User: The site I want to cover mixes acidic side chains with exposed hydrophobic ones, and much of it lies in proline-rich loops. How does a minibinder bury the greasy parts while accommodating the charges? The target is a TY-Chap N-terminal domain-containing protein from Phycicoccus, possibly just one domain of it.

Target: MSIPPGYSSSWALVHDHLTQAVMALADGHRLTIEAPEEFARPGRISGLRRVLGQKHPTLTPWVTLERSEDHLIARCVSDDKEIGFPLTSTEKEHLEALGWHRPGPTDGPAYVRWIPDDVPSAAYLPEGDAQRAASLAGETLRTVFGVDDARSVVIRT

Starting binder, 69 residues: PSADGMTHAEAVAYFRRVIAEGTGIGPFSDSGRLLRRHIFSPDYTPEERQVFAQIYREMLAEHRRRFYQ

Computed backbone of the complex, before any changes:
């Protein structure tokens, strides 16, 4: 995978680590990649919580990758009321340009993408699909949310 | 409930009915997982598995049409 101009070497390392972490996921398990706290924004809260005087929680941008046999479902933050991350219009357009689908009625409140989005080539997860998932997660954090230093992300399983 | 033990024709009819009903489809649905298992099942010929693969493409298209534009 070639590195675009201006792309830090730390993102190439995170891409490799994410690829291997995805390949290691057991069926039904997931990992989360989260931006550092400096990218946190005040989240939206429900009208009931606002009436009760509760403070807005701070939320960081995140991507999750979940394995189901030969497929991955990628999810990321949205401004849906169940998640409440305050995306701008430009960020929403950028997410869609990266191939994310807006939250729909059947797959939860997050932006979502299925990998592959066609007939799978095998009964197992090919490394190429894990690489595509790692690239999607990295490009989302880097280009939509401005995380320039990948060493600052937190990867949890 | 499994489609295991169905003939090819019975399984095809089952999956086409699921798609027509449209309430439990998509790549992470139970029917999507089951259909993928049929695509890779050694109990069917390669030609029969290709029919399941085509049905899966139809399921994905219907899922997008109904829920994701």
């Amino acid at each position: 995978m070639s590195i675009p101009p201006g792309y830090s070497s730390s993102w190439a390392l995170v891409h490799d680590h994410l690829t291997q972490a995805v390949m290691a996921l057991a069926d039904g398990h997931r990992l989360t990649i989260e931006a550092p706290e400096e990218f946190a924004r005040p989240g939206r809260i429900s009208g009931l919580r606002r009436v009760l005087g509760q403070k807005h929680p701070t939320l960081t941008p995140w991507v999750t990758l979940e394995r189901s046999e030969d497929h991955l479902i990628a999810r990321c933050v949205s401004d849906d009321k169940e998640i409440g991350f305050p995306l701008t219009s430009t960020e929403k357009e950028h997410l869609e340009a990266l191939g994310w689908h807006r939250p729909g009625p059947t797959d939860g409140p997050a932006y979502v993408r299925w990998i592959p989005d066609d007939v799978p080539s095998a009964a197992y997860l090919p490394e190429g699909d894990a690489q595509r998932a790692a690239s999607l997660a990295g490009e989302t954090l880097r280009t939509v949310f401005g995380v320039d230093d990948a060493r600052s992300v937190v990867i949890r399983t | 409930p499994s489609a295991d033990g169905m003939t090819h024709a019975e399984a095809v009819a089952y999956f086409r009915r699921v798609i027509a009903e449209g309430t439990g489809i998509g790549p992470f649905s139970d029917s999507g997982r089951l259909l993928r298992r049929h695509i890779f099942s050694p109990d069917y010929t390669p030609e029969e598995r290709q029919v399941f693969a085509q049905i899966y493409r139809e399921m994905l298209a219907e899922h997008r049409r109904r829920f994701y534009q």

Model: That depends on each side chain's shape and chemistry. The structures here are computed rather than measured, so every effect on binding is a prediction.

User: What happens with Pro27Asn in a binder loop and Phe67Leu in helix 3?

Model: Predicted binding is much weaker. Originally Pro27 rests on target Trp114, and Phe67 on target Pro105 and Thr106. The mutant cannot be placed reliably, so its contacts are unknown, and neither mutation can be blamed alone.

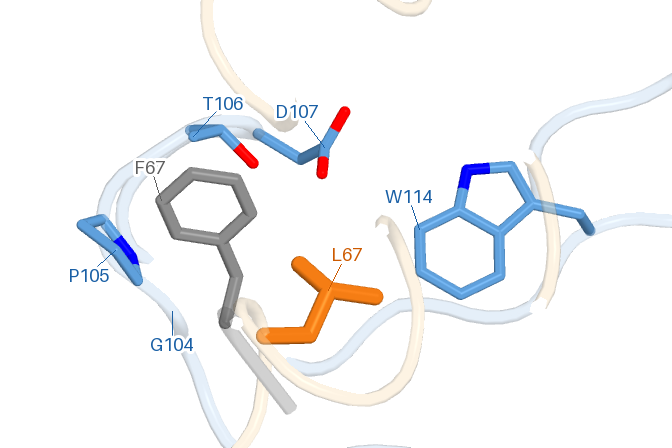
Phe67Leu is laid onto the earlier pose, old side chain gray and new orange, with target residues including Pro105 and Thr106 in blue. Each close-up shows one of several predicted models, with close polar atoms joined by dashes; the text follows the consensus of the predictions, so the two can differ.

User: And Phe67Ser alone?

Model: Computed binding goes down. Serine finds no stable partner where the ring covered target Pro105 and Thr106, and binder His63 loses its hydrogen bond to Thr106. This loop probably favors a broad nonpolar cover. The starting sequence remains the working design.

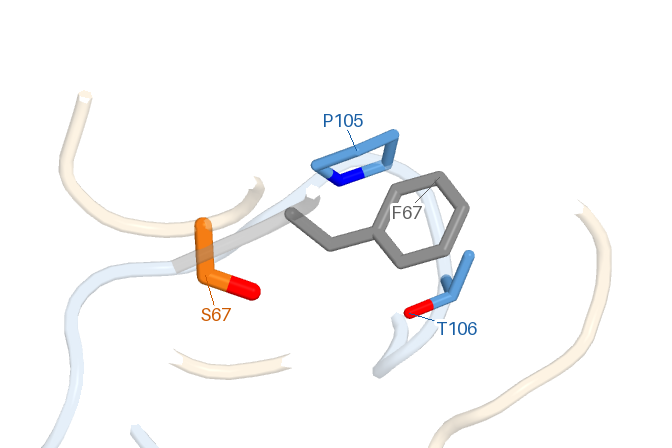
Phe67Ser is shown with target Pro105 and Thr106.

User: What about Phe28Leu, in the loop before helix 2?

Model: Predicted affinity is higher, and this becomes the working design. Phenylalanine touches target Ser68, His71, Leu72, Ile73 and Trp114, all in strands; leucine keeps only Ile73 and Trp114. Binder Tyr56 also loses its hydrogen bond to target His71. These losses do not explain the gain, though an aliphatic chain may fit more comfortably.

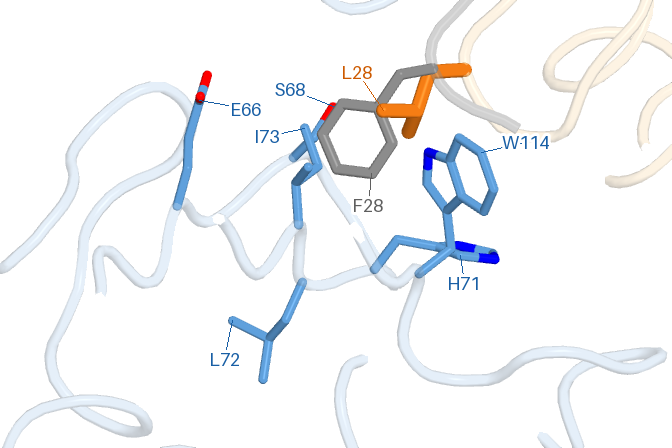
Phe28Leu is shown with target residues including His71, Ile73 and Trp114.

User: How do Arg36Lys in helix 2 and Tyr56Phe in helix 3 fare together?

Model: The pair is predicted to be strongly deleterious. Lysine keeps arginine's salt bridge to target Asp70 and hydrogen-bonds to His71, while phenylalanine extends tyrosine's contact with target Val119 to Asp118 and Pro120. Nothing there accounts for the drop. The missing guanidinium, the missing hydroxyl or both could matter.

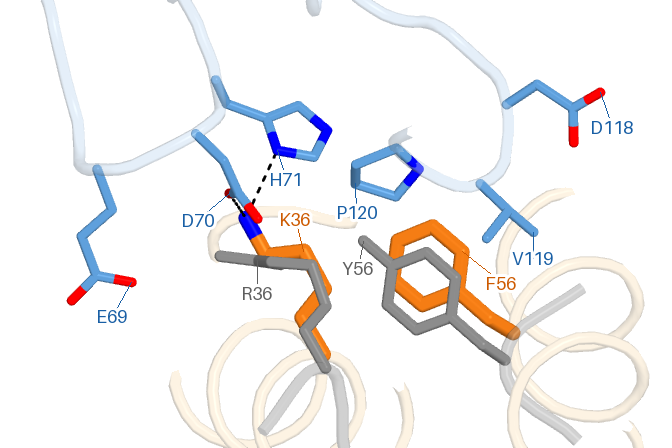
Arg36Lys and Tyr56Phe appear with target Asp70, His71, Val119 and their neighbors.

User: What does Tyr56Trp do?

Model: Computed binding goes down sharply. Tryptophan keeps target Val119, reaches His71 and Pro120, and hydrogen-bonds to the Asp118 backbone. The added contacts leave the result unexplained; perhaps the bulkier ring is hard to accommodate.

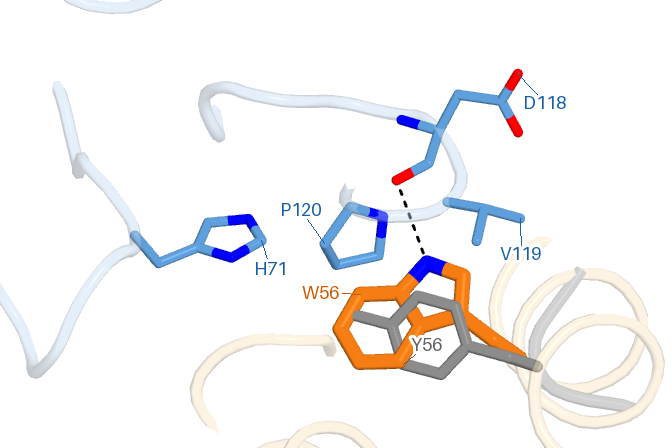
Tyr56Trp is shown with target His71, Asp118, Val119 and Pro120.

User: And Phe40Asn, in helix 2?

Model: Predicted affinity is far lower. Phenylalanine lies along the target loop from Pro120 to Ala123. Asparagine touches only Ala123 of that stretch and hydrogen-bonds to target Asp70, while binder Tyr68 loses part of its packing. A polar bond seems a poor substitute for the ring's coverage.

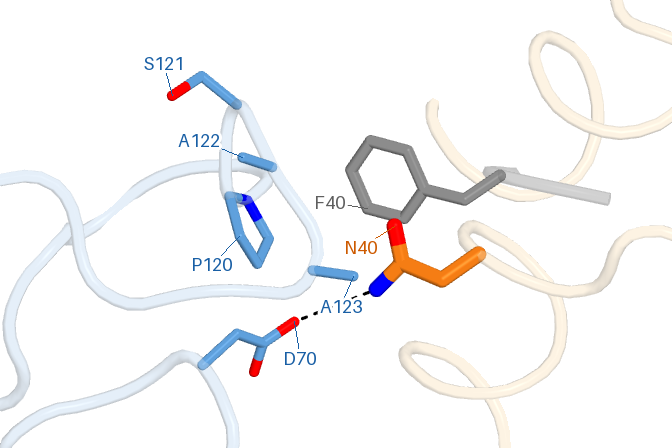
Phe40Asn appears with target Asp70 and Pro120 through Ala123.

User: What about Phe40Leu with Ala53Trp in helix 3?

Model: This design's predicted binding is much weaker. Phe40 covers that same loop and Ala53 touches target Val119, but the mutant has no trustworthy pose to compare. Lost coverage and crowding by tryptophan are both plausible.

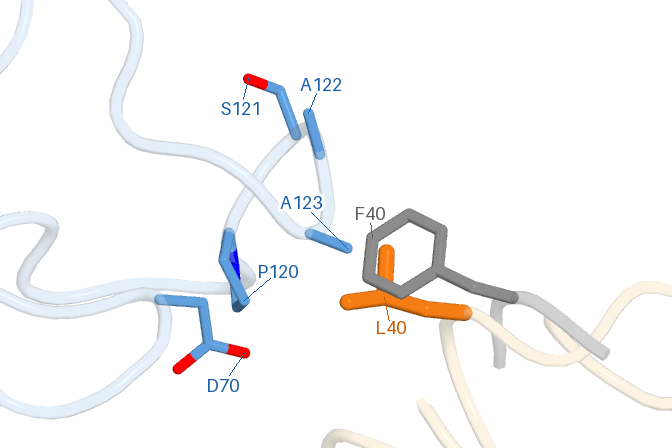
Phe40Leu is shown with target Asp70 and Pro120 through Ala123.

User: How does Arg33Tyr, in helix 2, compare?

Model: It is predicted to be neutral. Arginine hydrogen-bonds to target Ser68 and forms a salt bridge with Glu69, whereas tyrosine simply leans on Glu69. Those polar bonds may be worth little more than the interactions with water they replace. The working design keeps Arg33.

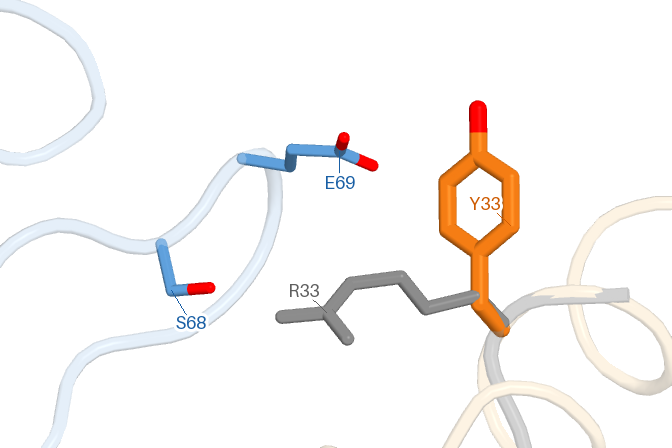
Arg33Tyr is shown with target Ser68 and Glu69.

User: What about Phe40Ser plus Tyr68His, in the binder's tail?

Model: Computed binding goes down steeply. Serine has no lasting hold on the loop Phe40 covered. Tyr68 fits against target His101, Gly104, Asp107, Val112 and Trp114; histidine shifts toward His101 and Arg102, hydrogen-bonding to Asp107 and the Arg102 backbone. Both positions give up hydrophobic contact, so either could be responsible.

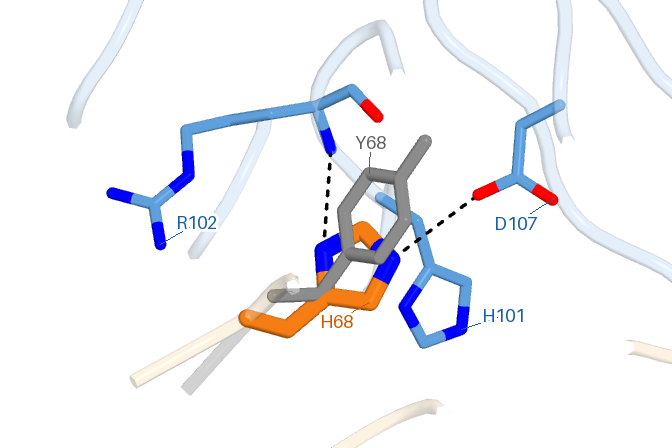
Tyr68His appears with target His101, Arg102 and Asp107, the old binder laid onto the new pose.

User: And Arg33Glu with Phe40Leu?

Model: Together they are predicted to be highly deleterious. Glutamate replaces the salt bridge to target Glu69 with a nearby like charge. Leucine touches target Asp70, Pro120 and Ala122 but loses Ser121 and Ala123. Repulsion and reduced coverage may both contribute.

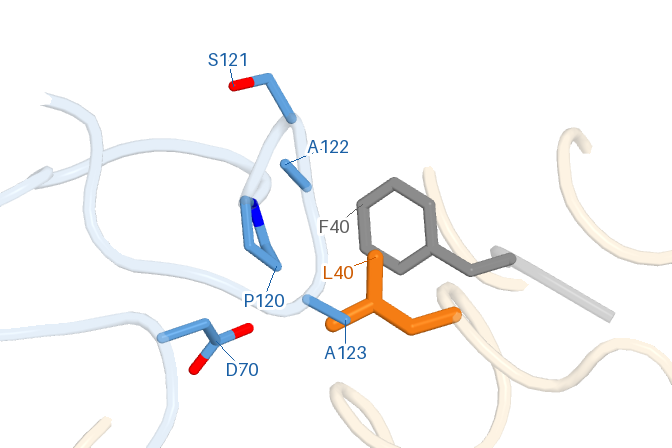
Phe40Leu appears beside target Asp70 and Pro120 through Ala123.

User: What does Arg33Lys do?

Model: Predicted affinity is essentially unchanged, and the mutation is not carried forward. Lysine rests against target Glu69 without arginine's salt bridge or its hydrogen bond to target Ser68. As with tyrosine, those bonds look dispensable.

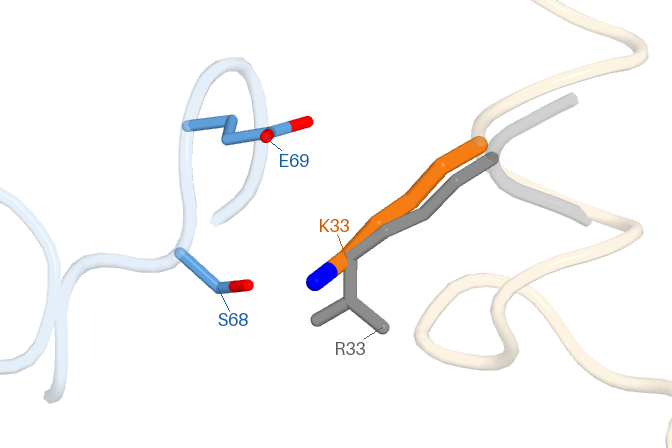
Arg33Lys is shown with target Ser68 and Glu69.

User: How about Arg64His in helix 3 with Tyr68Trp?

Model: Predicted binding is far weaker. Arg64 only grazes target His101 and Asp117, and histidine just brushes His101. Tryptophan lies against target His101, Arg102, Pro103 and Asp107, giving up tyrosine's contacts with Val112 and Trp114 and its hydrogen bonds to Thr106 and the Asp107 backbone. That is the larger visible change, but this design cannot separate the mutations.

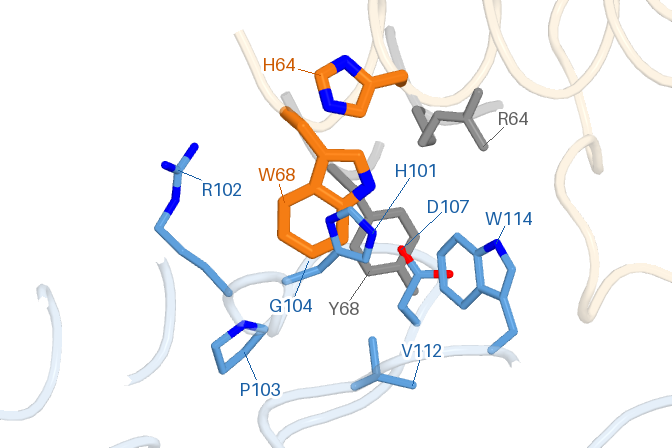
Tyr68Trp and Arg64His appear with target residues including His101, Asp107 and Trp114.

User: What happens with Arg36Leu?

Model: Predicted affinity is lower. Arginine lies along target His71 and Pro120 and pairs its charge with Asp70. Leucine retains only Pro120, suggesting that this spot rewards both reach and positive charge.

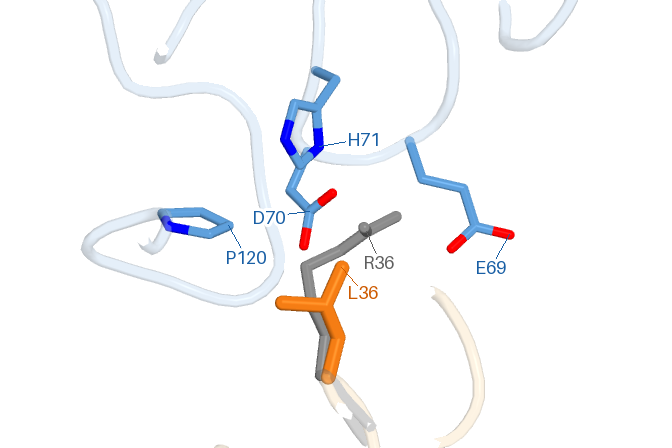
Arg36Leu is shown with target Glu69, Asp70, His71 and Pro120.

User: And Leu28Met with Arg57Gly in helix 3?

Model: Computed binding goes up, and both mutations join the working design. Methionine keeps leucine's contacts with target Ile73 and Trp114 and adds His71, perhaps because its flexible chain follows the strand surface. Glycine only skims target Val119, which arginine rested against. Elsewhere, binder Ala53 leaves Val119 and binder Arg64 gains target Trp114. Neither mutation can take the credit alone.

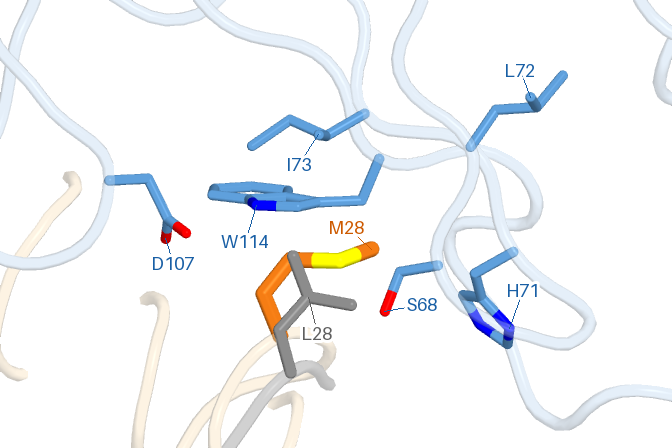
Leu28Met appears with target residues including His71, Ile73 and Trp114.

User: What about Arg33His with Tyr56Leu?

Model: The combination is predicted to be strongly deleterious. In the working design, Arg33 hydrogen-bonds to target Ser68 and Tyr56 covers target Val119 and Pro120; the mutant's placement is too uncertain to read. Earlier tolerance at position 33 casts suspicion on Tyr56Leu without isolating it.

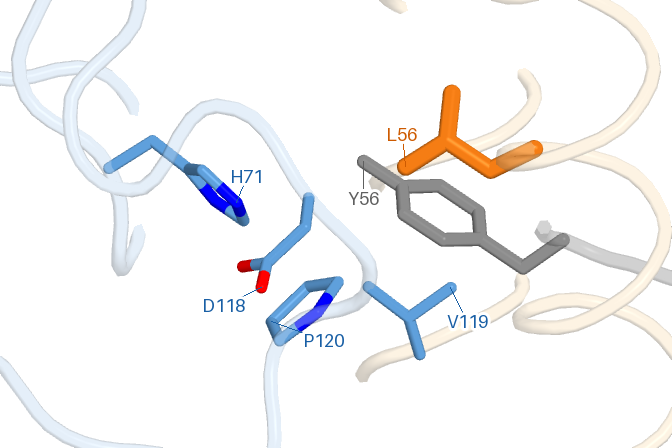
Tyr56Leu is shown with target His71, Asp118, Val119 and Pro120.

User: How does Arg64Lys fare?

Model: Computed binding holds about level, so Arg64 stays. Arginine now rests on target His101 and Trp114. Lysine keeps Trp114 and trades His101 for a salt bridge with target Asp117, apparently an even exchange.

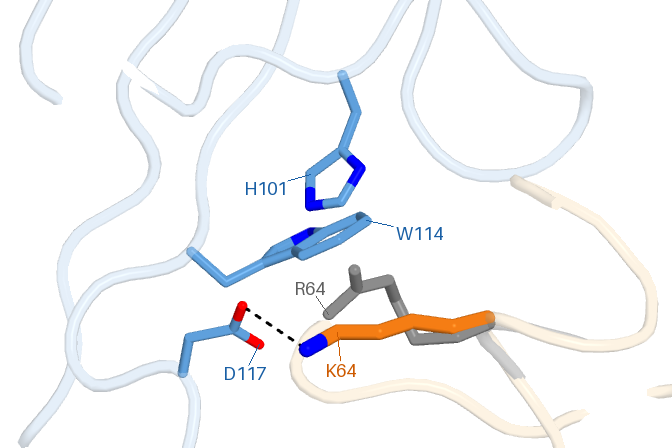
Arg64Lys is shown with target His101, Trp114 and Asp117.

User: And Arg64Asn?

Model: Predicted affinity is much lower. Asparagine holds neither target His101 nor Trp114. Binder Met28 also loses Trp114, and binder Tyr68 swaps its hydrogen bond with target Thr106 for one with Asp107. Given the lysine result, a long, positive side chain here seems to support the surrounding interface.

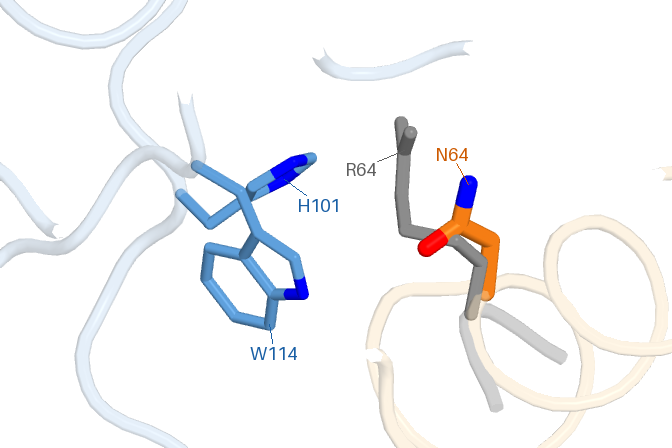
Arg64Asn appears with target His101 and Trp114.

User: What does Phe67Glu do?

Model: It makes predicted binding much weaker. Where phenylalanine covered target Pro105 and Thr106, glutamate touches Gly104 and Pro105 and hydrogen-bonds to Thr106, but brings negative charge near Asp107. Binder Met28 and Arg64 both lose target Trp114, and binder His63 loses its bond to Thr106. Repulsion and the missing ring probably outweigh the new bonds.

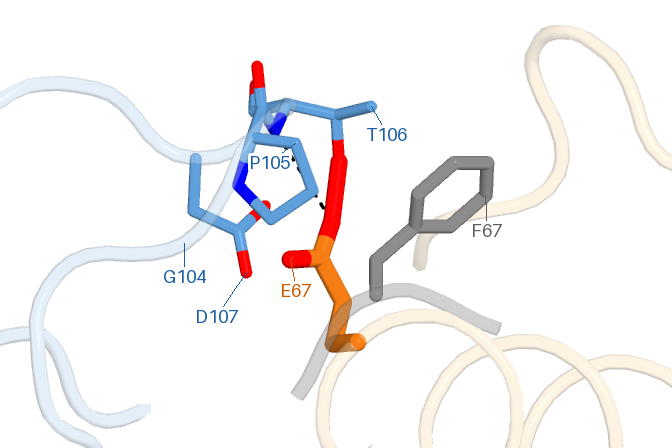
Phe67Glu is shown with target Gly104, Pro105, Thr106 and Asp107.

User: Which design is best overall?

Model: The one carrying Phe28Met and Arg57Gly relative to the start. Its predicted binding is much stronger than the starting binder's, and its interface is modeled with confidence.

Final binder: PSADGMTHAEAVAYFRRVIAEGTGIGPMSDSGRLLRRHIFSPDYTPEERQVFAQIYGEMLAEHRRRFYQ

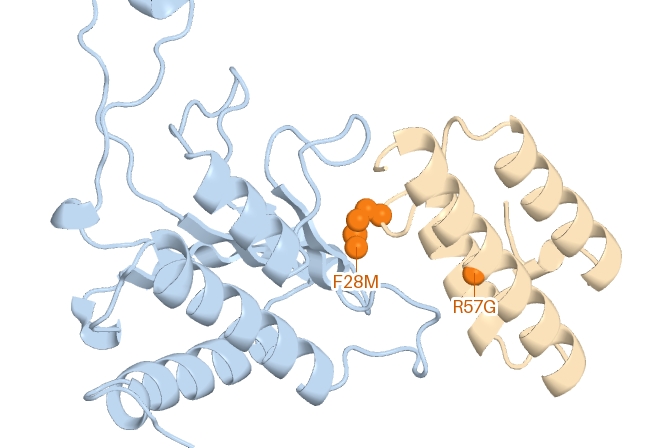
The final complex shows the target in pale blue and the binder in pale orange, with side chains that differ from the start as orange spheres.

User: So what does this target want from a binder?

Model: The predictions favor aromatic rings over the target's loops: binder Phe40 along Pro120 to Ala123, Tyr56 on Val119 and Pro120, and Phe67 on Pro105 and Thr106. Binder Tyr68 combines packing on target Val112 and Trp114 with hydrogen bonds, though it changes only in paired mutations. Against target Ile73 and Trp114, they prefer leucine or methionine at binder position 28, with methionine seen only alongside Gly57.

They also favor long, positive side chains that pack as well as carry charge: arginine at binder position 36 beside target Asp70, and arginine or lysine at 64 beside target Trp114. Binder position 33 is more forgiving, accepting tyrosine or lysine.

They disfavor small polar residues at binder positions 40, 64 and 67, tryptophan at 56, and probably acidic groups near target Glu69 or Asp107. Extra contacts or hydrogen bonds alone are a poor guide to predicted affinity at this site.